# A nanobody against the plasmid maintenance system killer protein: a guided self-test

How does a binder grip a surface that is greasy and positively charged at once? This site on the bacterial plasmid maintenance system killer protein poses that problem. Its helices and loops offer isoleucine, alanine, valine and proline, which favor nonpolar partners, but arginines and lysines run among them, and a buried charge left without a partner is costly. Every structure and every effect described here is computed; none is measured.

Target sequence: MDVTFRTRRLQRNFEKSERAIRQWGKDVARKYITRVTQLHAVPDFQTAGKIRAMKLHRLKGDKQGRWSIHLTGRWRLIVTEGSSEEHVVIEEVSNHYDQ

Starting nanobody (the first baseline): QVQLQESGGGLEQPGGSLRLSCATSGVISRIIAVGWYRQAPGKQRELVATFLGRSLKEYADFVEGRFTISRDNAKNTVYLQMNGLRPEDTAVYYCHAEAFNRALGAFPDYWGQGTQVTVSS

Backbone model:
Amino acid sequence: MDVTFRTRRLQRNFEKSERAIRQWGKDVARKYITRVTQLHAVPDFQTAGKIRAMKLHRLKGDKQGRWSIHLTGRWRLIVTEGSSEEHVVIEEVSNHYDQ
Amino acid sequence: QVQLQESGGGLEQPGGSLRLSCATSGVISRIIAVGWYRQAPGKQRELVATFLGRSLKEYADFVEGRFTISRDNAKNTVYLQMNGLRPEDTAVYYCHAEAFNRALGAFPDYWGQGTQVTVSS
Repeated sequence: MDVTFRTRRLQRNFEKSERAIRQWGKDVARKYITRVTQLHAVPDFQTAGKIRAMKLHRLKGDKQGRWSIHLTGRWRLIVTEGSSEEHVVIEEVSNHYDQ
Repeated sequence: QVQLQESGGGLEQPGGSLRLSCATSGVISRIIAVGWYRQAPGKQRELVATFLGRSLKEYADFVEGRFTISRDNAKNTVYLQMNGLRPEDTAVYYCHAEAFNRALGAFPDYWGQGTQVTVSS
């Protein structure tokens, strides 16, 4: 997919693993980099939905069209559809999304 | 869809060095992990070092800073620089990749043929 980042920090954390480790610890950083790399490699959201380890699903009642991707434990990667179903926007990494 | 070809194995003395190379070909843009595993006689295949995505490197604990993984994206080649070789490093070393297969909708593993590394005791 075409992958873009909501913030420069999210982009730098993908590009430089040391930055991600400082912010989220080794395990979350590793999963974040893995998930973003997987999103680059798949063609669209439908194909991403077939990757069982992602547990990709829409956030219930969300008017912003946000999707949740599993990282580890309670940690989630939140994404949205960009300009098309072949474009994903990386929105945030959070441990408070339990949906 | 991904092919892997290792080279650079051989016989070395303790404390010596070797550089392994892995040429990658096929649908390289779909590679999500690429690196090295090894298998000694009577042991299970084990991770040595890997790239996850573009920049994250991971090493097994037994590497102890002696090996360095690197890549040349222009040549689609991944390297393992092995320094401070020990007899217990004797194994067949395999290049490994995990890559998206569009027909399967999955990320299968791809393996090279292996290259023998022997460190004399």

Numbering simply runs along each chain. Both chains have an Arg30, so watch which is meant. In the starting model, the binder's three variable loops (CDR1, CDR2 and CDR3) make the contacts. Ile32 in CDR1 and Phe100 and Phe107 in CDR3 cover nonpolar and threonine-rich surface, while CDR2 lies near the target's Arg30, where Glu58 forms a salt bridge. Each mutant below is compared with the baseline of the moment. Guess before reading each answer.

## Ile32Tyr, Leu56Asp and Phe100His

Q: Briefly: Ile32Tyr, Leu56Asp and Phe100His together, and binding? In the baseline, Ile32 packs against the target's Thr37 and Gln38, Leu56 against Ser17, Arg30 and Ile33, and Phe100 against Ala41, Val42, Pro43 and Thr47.

A: Impairs it severely, by prediction. The model gives no trustworthy placement for the mutant, so its new contacts can't be read. All three mutations bring in more polar side chains, which probably suits this nonpolar surface less well, but the blame can't be divided. The baseline stays.

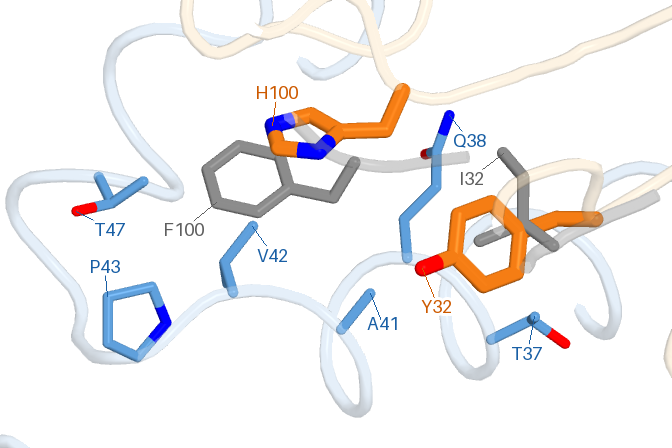
Close-up of Ile32Tyr and Phe100His, with the old side chains gray, the new ones orange and the target's residues, Thr37, Gln38, Ala41, Val42, Pro43 and Thr47, blue. In every panel, a dashed line is a polar contact in that particular model; the discussion ignores those that don't recur across predictions.

## Phe107Trp

Q: Identify the impact of Phe107Trp on the binding strength of this binder. Phe107, in CDR3, packs against the target's Gln38, Ala41, Val42 and Ile51.

A: Predicted binding strength decreases greatly. Again the model settles on no reliable pose. Tryptophan is aromatic too but larger, so the likeliest problem is size. The baseline stays.

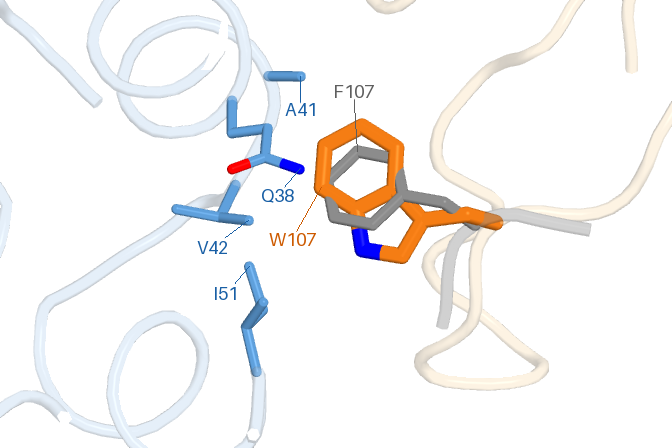
Close-up of Phe107Trp with the target's Gln38, Ala41, Val42 and Ile51.

## Phe100Ser

Q: Tell me plainly whether Phe100Ser helps or harms the binder's binding. Phe100 covers the target's Ala41, Val42, Pro43 and Thr47.

A: Harms, and badly, in the prediction. No dependable pose emerges to show what Ser100 touches. Serine is small and polar, so it probably can't replace the nonpolar surface that phenylalanine supplies. The baseline stays.

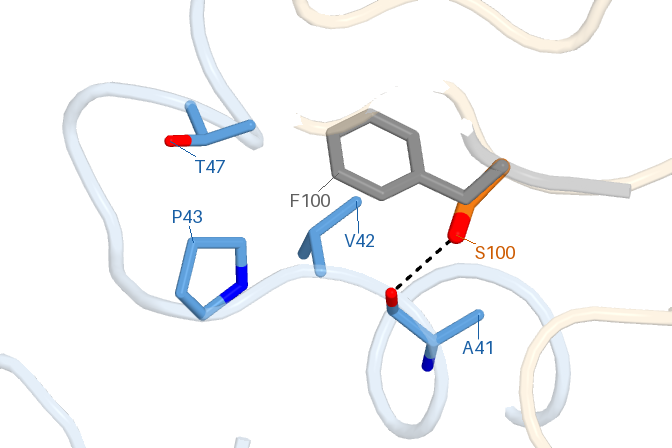
Close-up of Phe100Ser with the target's Ala41, Val42, Pro43 and Thr47.

## Leu52Tyr

Q: Briefly: Leu52Tyr and binding? Leu52, in CDR2, packs against the target's Arg30.

A: No real effect is predicted. Tyr52 still packs against Arg30, yet two neighbors lose contacts: Ser55 its hydrogen bond to the backbone of Glu15, and Glu58 its salt bridge with Arg30. Those losses would suggest a penalty, and the contacts don't explain why none appears. The baseline stays.

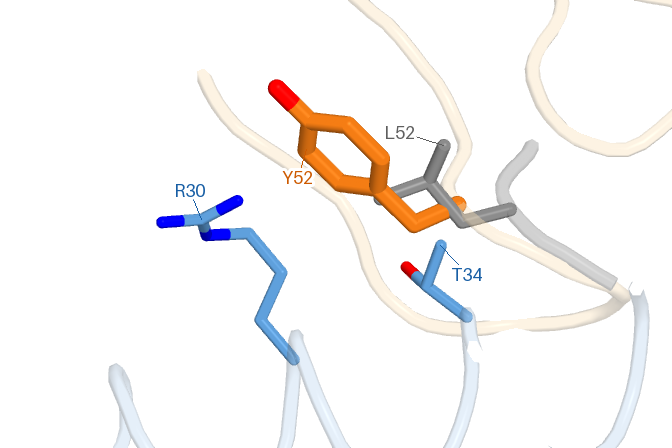
Close-up of Leu52Tyr with the target's Arg30 and Thr34.

## Ile32Gln

Q: Identify the impact of Ile32Gln on the binding strength of this binder. Ile32 packs against the target's Thr37 and Gln38.

A: Predicted binding strength decreases, plainly though not drastically. Gln32 gains a hydrogen bond to Gln38 and still packs there, but no longer packs on Thr37. The new bond probably doesn't repay the cost of putting a polar side chain where a nonpolar one sat. The baseline stays.

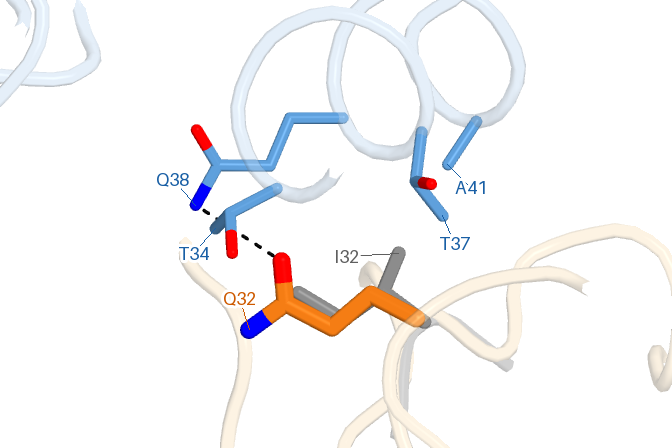
Close-up of Ile32Gln with the target's Thr34, Thr37, Gln38 and Ala41.

## Leu56Phe

Q: Tell me plainly whether Leu56Phe helps or harms the binder's binding. Leu56, in CDR2, packs against the target's Ser17, Arg30 and Ile33.

A: Helps, according to the prediction. Phe56 keeps all three contacts and adds Ile21 and Ala29. The larger nonpolar side chain likely covers more of the helical surface. This mutant becomes the baseline, so Phe56 is carried forward.

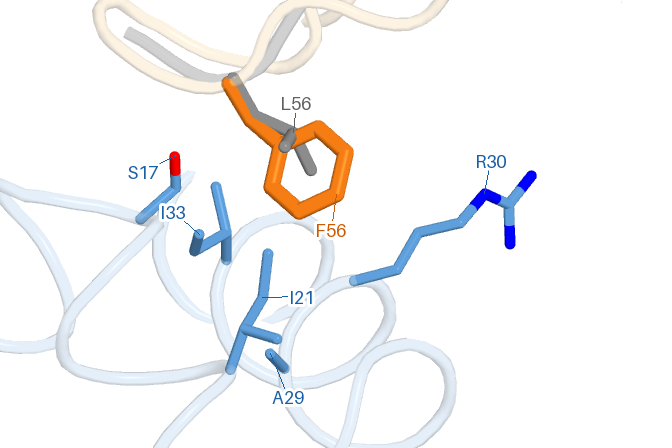
Close-up of Leu56Phe with the target's Ser17, Ile21, Ala29, Arg30 and Ile33.

## Ser29Thr

Q: Briefly: Ser29Thr and binding? Ser29, in CDR1, has no steady contact with the target.

A: No real effect, as modelled. Thr29 makes no steady contact either, and a small change away from the interface would be expected to matter little. The baseline stays.

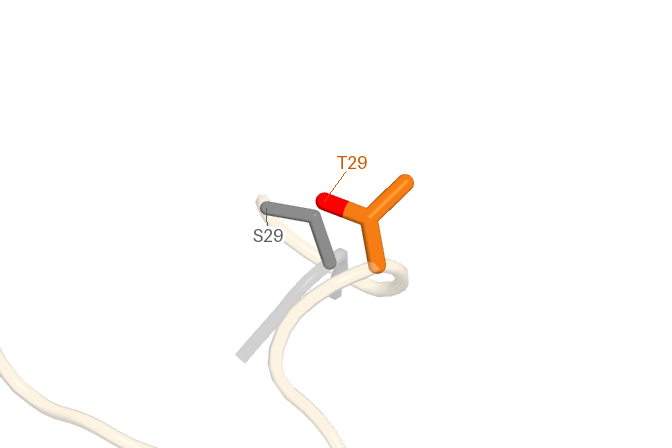
Close-up of Ser29Thr, with no target residue close enough to be drawn.

## Phe56Lys

Q: Identify the impact of Phe56Lys on the binding strength of this binder. Phe56 now packs against the target's Ser17, Ile21, Ala29, Arg30 and Ile33.

A: Predicted binding strength decreases greatly. The whole pose shifts, and Lys56 packs on Phe14 and Glu15 instead. The binder's Arg30 reaches Ala41 and its Glu98 hydrogen-bonds to Gln38, but Leu52 leaves the target's Arg30 and Ser55 loses its bond to the backbone of Glu15. A positive charge probably fits poorly on nonpolar surface beside the target's own arginine. The baseline stays.

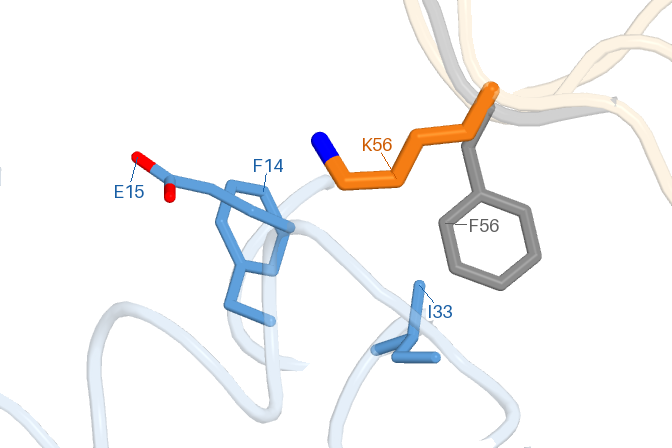
Close-up of Phe56Lys, the old binder laid onto the new pose, with the target's Phe14, Glu15 and Ile33.

## Gly53Ala

Q: Tell me plainly whether Gly53Ala helps or harms the binder's binding. Gly53, in CDR2, only grazes the target's Thr37.

A: Harms, in the prediction, to a moderate degree. Ala53 grazes Ile33 as well as Thr37, while neighboring Leu52 gives up Arg30 for Ile33 and Thr34. Even one extra methyl group may crowd this spot. The baseline stays.

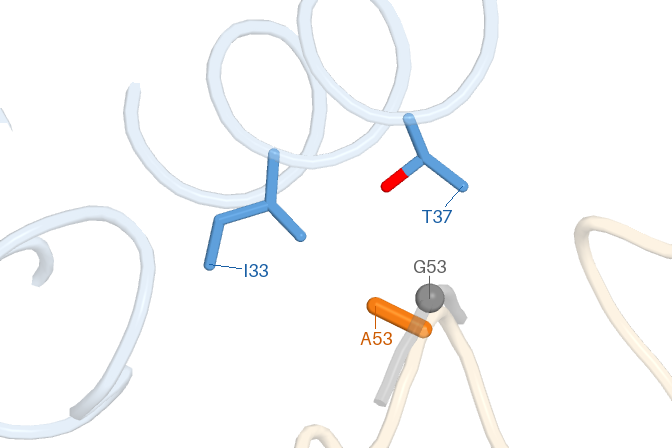
Close-up of Gly53Ala with the target's Ile33 and Thr37.

## Ala33Glu

Q: Briefly: Ala33Glu and binding? Ala33, in CDR1, has no steady contact with the target.

A: No real effect is predicted, even though Glu33 forms a salt bridge with the target's Arg30 and Leu52 gains packing on Ile33 and Thr34. Perhaps a second acid adds little because Glu58 already offers this arginine a negative partner. The baseline stays.

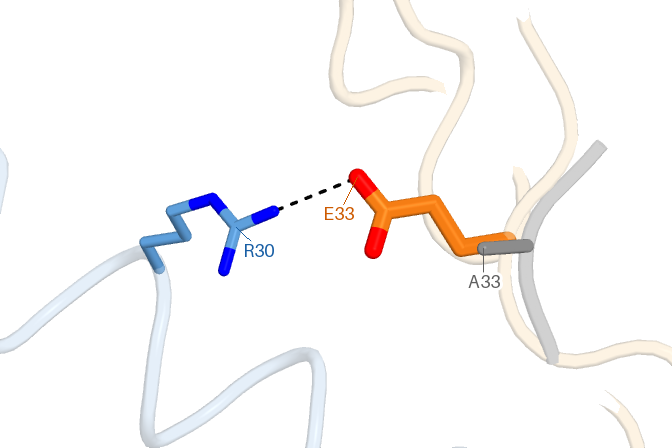
Close-up of Ala33Glu with the target's Arg30.

## Ser55Asn

Q: Identify the impact of Ser55Asn on the binding strength of this binder. The side chain of Ser55, in CDR2, hydrogen-bonds to the backbone of the target's Phe14 and Glu15.

A: Binding strength is essentially unaffected in the prediction. Asn55 merely brushes Glu15, and both hydrogen bonds are gone. They therefore seem to contribute little on balance. The baseline stays.

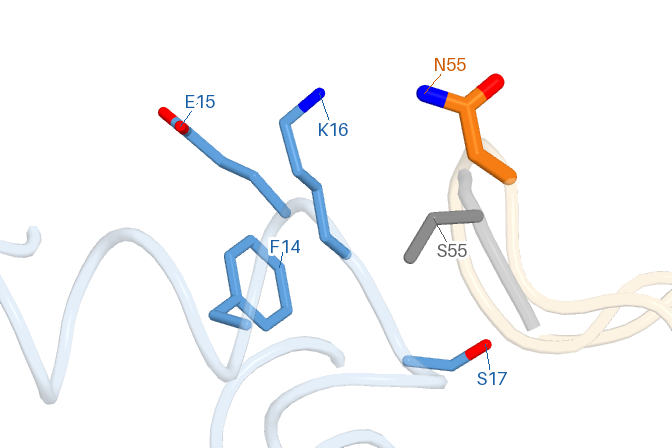
Close-up of Ser55Asn with the target's Phe14, Glu15, Lys16 and Ser17.

## Arg54Leu, Ser55Leu and Gly105Ser

Q: Tell me plainly whether Arg54Leu, Ser55Leu and Gly105Ser together help or harm the binder's binding. Arg54 has no steady contact, Ser55 hydrogen-bonds to the backbone of the target's Phe14 and Glu15, and Gly105, in CDR3, grazes Lys50 and Ile51.

A: Neither, really, as far as the model can tell. Leu54 stays without a steady contact, Leu55 just reaches Glu15, and Ser105 packs on Lys50. Leu52 gains Ile33 while Phe56 loses Ile21. Small gains and losses may cancel, but the combination can't show which mutation does what. The baseline stays.

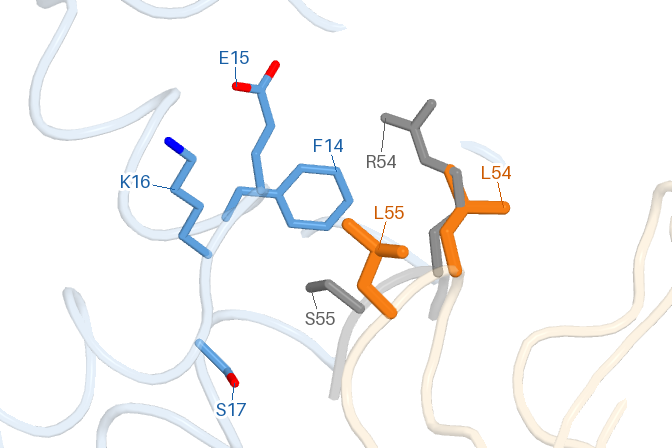
Close-up of Arg54Leu and Ser55Leu with the target's Phe14, Glu15, Lys16 and Ser17.

## Arg30Lys

Q: Briefly: Arg30Lys, in the binder, and binding? The binder's Arg30, in CDR1, lightly touches the target's Ala41.

A: No real effect, by prediction. Lys30 packs on Ala41 and hydrogen-bonds to its backbone, yet this brings no predicted gain. The positive charge is kept, so the swap is a conservative one. The baseline stays.

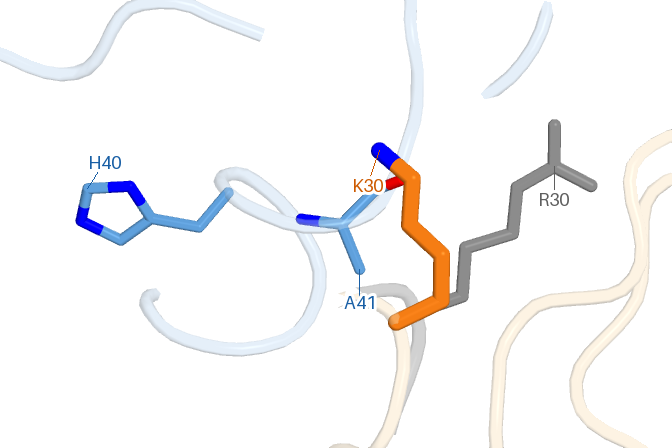
Close-up of the binder's Arg30Lys with the target's His40 and Ala41.

## Leu52Ile

Q: Identify the impact of Leu52Ile on the binding strength of this binder. Leu52 packs against the target's Arg30.

A: Predicted binding strength increases. Ile52 holds Arg30 and adds Thr34. Nearby, the backbone of Ser55 gains a hydrogen bond to Ser17, and Phe56 now packs on Lys26 too. Leucine and isoleucine are equally large and similarly nonpolar, so side-chain shape is the likely difference. This mutant becomes the baseline, carrying Ile52 and Phe56.

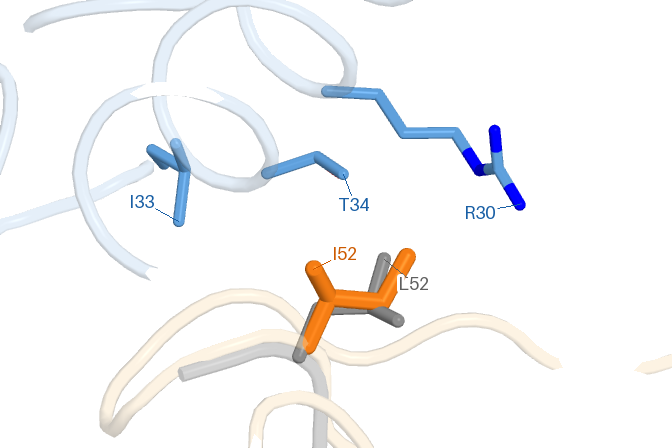
Close-up of Leu52Ile with the target's Arg30, Ile33 and Thr34.

## Ile32Leu, Gly53Ser and Phe100Gln

Q: Tell me plainly whether Ile32Leu, Gly53Ser and Phe100Gln together help or harm the binder's binding. Ile32 packs on the target's Thr37 and Gln38, Gly53 grazes Ile33 and Thr37, and Phe100 covers Ala41, Val42, Pro43 and Thr47.

A: Harm, and heavily, in the prediction. The mutant has no pose reliable enough to yield contacts. Swapping the aromatic Phe100 for a polar side chain is a likely contributor, given Phe100Ser, but the three effects can't be separated. The baseline stays.

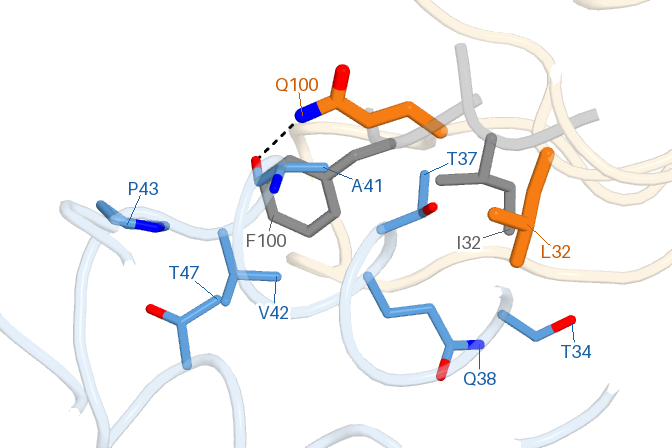
Close-up of Ile32Leu and Phe100Gln with the target's Thr34, Thr37, Gln38, Ala41, Val42, Pro43 and Thr47.

## Ile32Val, Ala103Arg and Gly105Tyr

Q: Briefly: Ile32Val, Ala103Arg and Gly105Tyr together, and binding? Ile32 packs on the target's Thr37 and Gln38; Ala103 and Gly105, both in CDR3, have no steady contact.

A: Improves it, the model predicts. Val32 keeps both of the old contacts, Arg103 still finds none, and Tyr105 packs on Thr47 and Lys50. Phe100 gains Ile51 but loses Ala41, and Phe107 loses Val42. The tyrosine's added contact surface may help, though no mutant isolates it. This one becomes the baseline, with all three mutations carried forward.

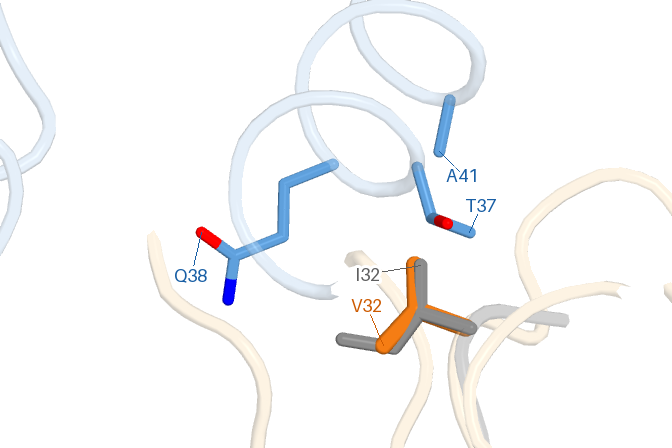
Close-up of Ile32Val with the target's Thr37, Gln38 and Ala41.

## Ile52Pro, Phe56Asp and Phe100Trp

Q: Identify the impact of Ile52Pro, Phe56Asp and Phe100Trp on the binding strength of this binder. Ile52 packs on the target's Arg30, Ile33 and Thr34; Phe56 on Ser17, Ile21, Lys26, Ala29, Arg30 and Ile33; Phe100 on Val42, Thr47 and Ile51.

A: Predicted binding strength decreases greatly. Pro52 keeps only Ile33. Asp56 packs on Lys16 and hydrogen-bonds to the backbone of Ser17, but sits near the like-charged Glu18. Trp100 retains its predecessor's contacts. Elsewhere, Arg54 packs on Phe14 and Glu98 hydrogen-bonds to Gln38, while Ser55 loses its backbone bond to Ser17. Loss of nonpolar packing in CDR2 is the probable cause, with the shares unresolved. The baseline stays.

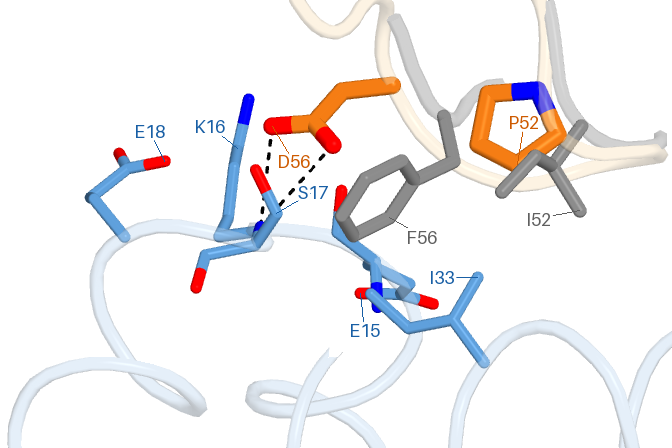
Close-up of Ile52Pro and Phe56Asp, the old binder laid onto the new pose, with the target's Glu15, Lys16, Ser17, Glu18 and Ile33.

## Ile52Asp, Phe56Leu and Tyr105Gly

Q: Tell me plainly whether Ile52Asp, Phe56Leu and Tyr105Gly together help or harm the binder's binding. Ile52 and Phe56 hold the same CDR2 contacts as in the previous question, and Tyr105 packs on the target's Thr47 and Lys50.

A: Harm, by a large predicted margin. Asp52 only skims Ile33 and Thr34, Leu56 keeps Ser17, Arg30 and Ile33, and Gly105 grazes Lys50 and Ile51. Arg54 gains Phe14, and Ser55 exchanges some of its hydrogen bonds for others. All three mutations trim nonpolar contact, which probably matters more than the regained bonds. The baseline stays.

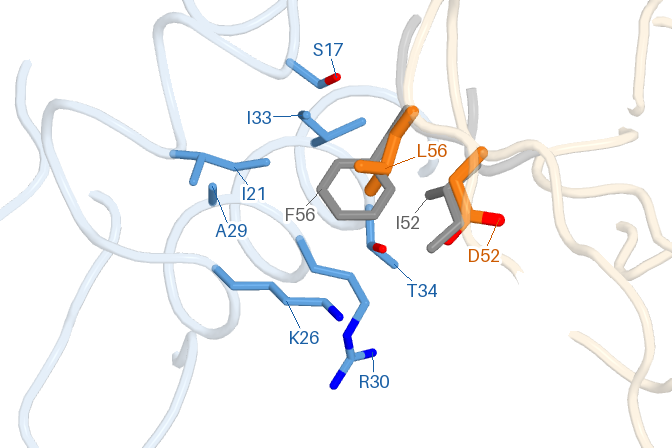
Close-up of Ile52Asp and Phe56Leu with the target's Ser17, Ile21, Lys26, Ala29, Arg30, Ile33 and Thr34.

## Phe56Lys, Glu58Tyr and Tyr105Asp

Q: Briefly: Phe56Lys, Glu58Tyr and Tyr105Asp together, and binding? Phe56 has its broad CDR2 contacts, Glu58 packs on the target's Lys26 and forms a salt bridge with Arg30, and Tyr105 packs on Thr47 and Lys50.

A: Impairs it severely, in the prediction. The pose shifts. Lys56 packs on Phe14, Glu15 and Ile33, Tyr58 packs on Arg30 without a salt bridge, and Asp105 keeps only Lys50. New contacts from Asp61 to Lys26, Glu98 to Gln38 and Phe107 to Val42 don't make up for this, and Ser55 and Phe100 lose some of theirs. Lysine at 56 was harmful alone, so it probably contributes here. The baseline stays.

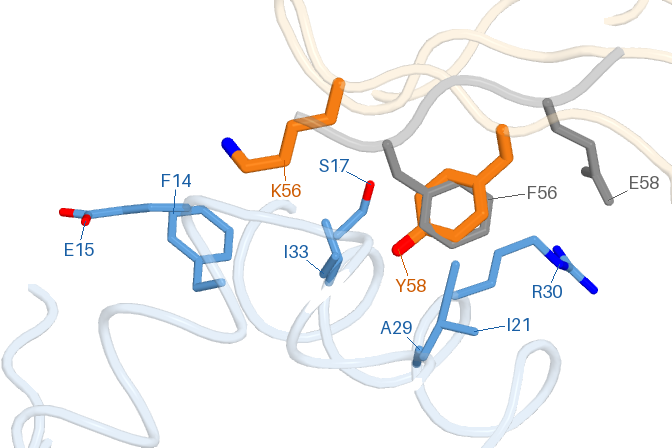
Close-up of Phe56Lys and Glu58Tyr with the target's Phe14, Glu15, Ser17, Ile21, Ala29, Arg30 and Ile33.

## The final design

The overall best is the mutant that brings in Ile32Val, Ala103Arg and Gly105Tyr on top of Leu56Phe and Leu52Ile. Its predicted binding is far stronger than the starting design's, and its modelled interface is confident.

Final sequence: QVQLQESGGGLEQPGGSLRLSCATSGVISRIVAVGWYRQAPGKQRELVATFIGRSFKEYADFVEGRFTISRDNAKNTVYLQMNGLRPEDTAVYYCHAEAFNRRLYAFPDYWGQGTQVTVSS

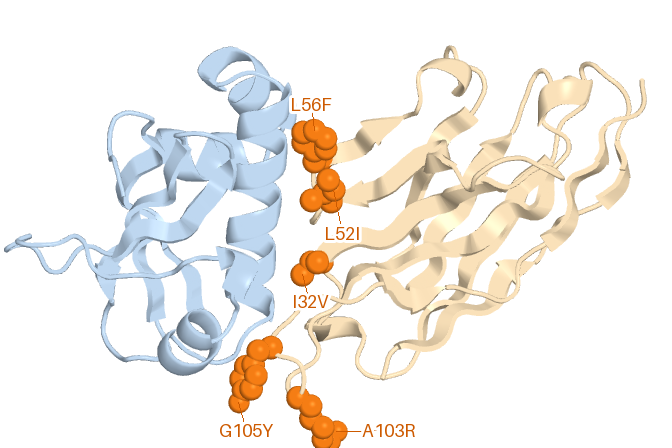
The whole final complex, target pale blue and binder pale orange, with the side chains that differ from the start as orange spheres.

## What this target wants from a binder

The predictions favor a nonpolar core with charge at its edge. At 56, they favor phenylalanine, which spreads over the helices from Ser17 to Ile33; leucine is weaker, and lysine is strongly disfavored. At 52, isoleucine does best, leucine and tyrosine are about equal, and proline and aspartate appear only in failing combinations. At 32, a branched nonpolar side chain, isoleucine or valine, looks suitable, while glutamine costs binding.

In CDR3, phenylalanine is favored at both 100 and 107. Serine at 100 and tryptophan at 107 are each predicted to be very harmful; tryptophan at 100 remains unresolved, because it was tried only alongside other changes. Tyrosine at 105 belongs to the best design, but its own share is unknown.

Glycine is the safer choice at 53, since even alanine is predicted to hurt. Glu58 is worth keeping as the partner of the target's Arg30, though its replacement was never tested alone. Position 55 appears tolerant, and extra polar contacts, such as Glu33 or Lys30, bring no predicted gain. The main things to avoid are polar or charged side chains in place of the nonpolar ones at the core, and added bulk where the fit already seems close.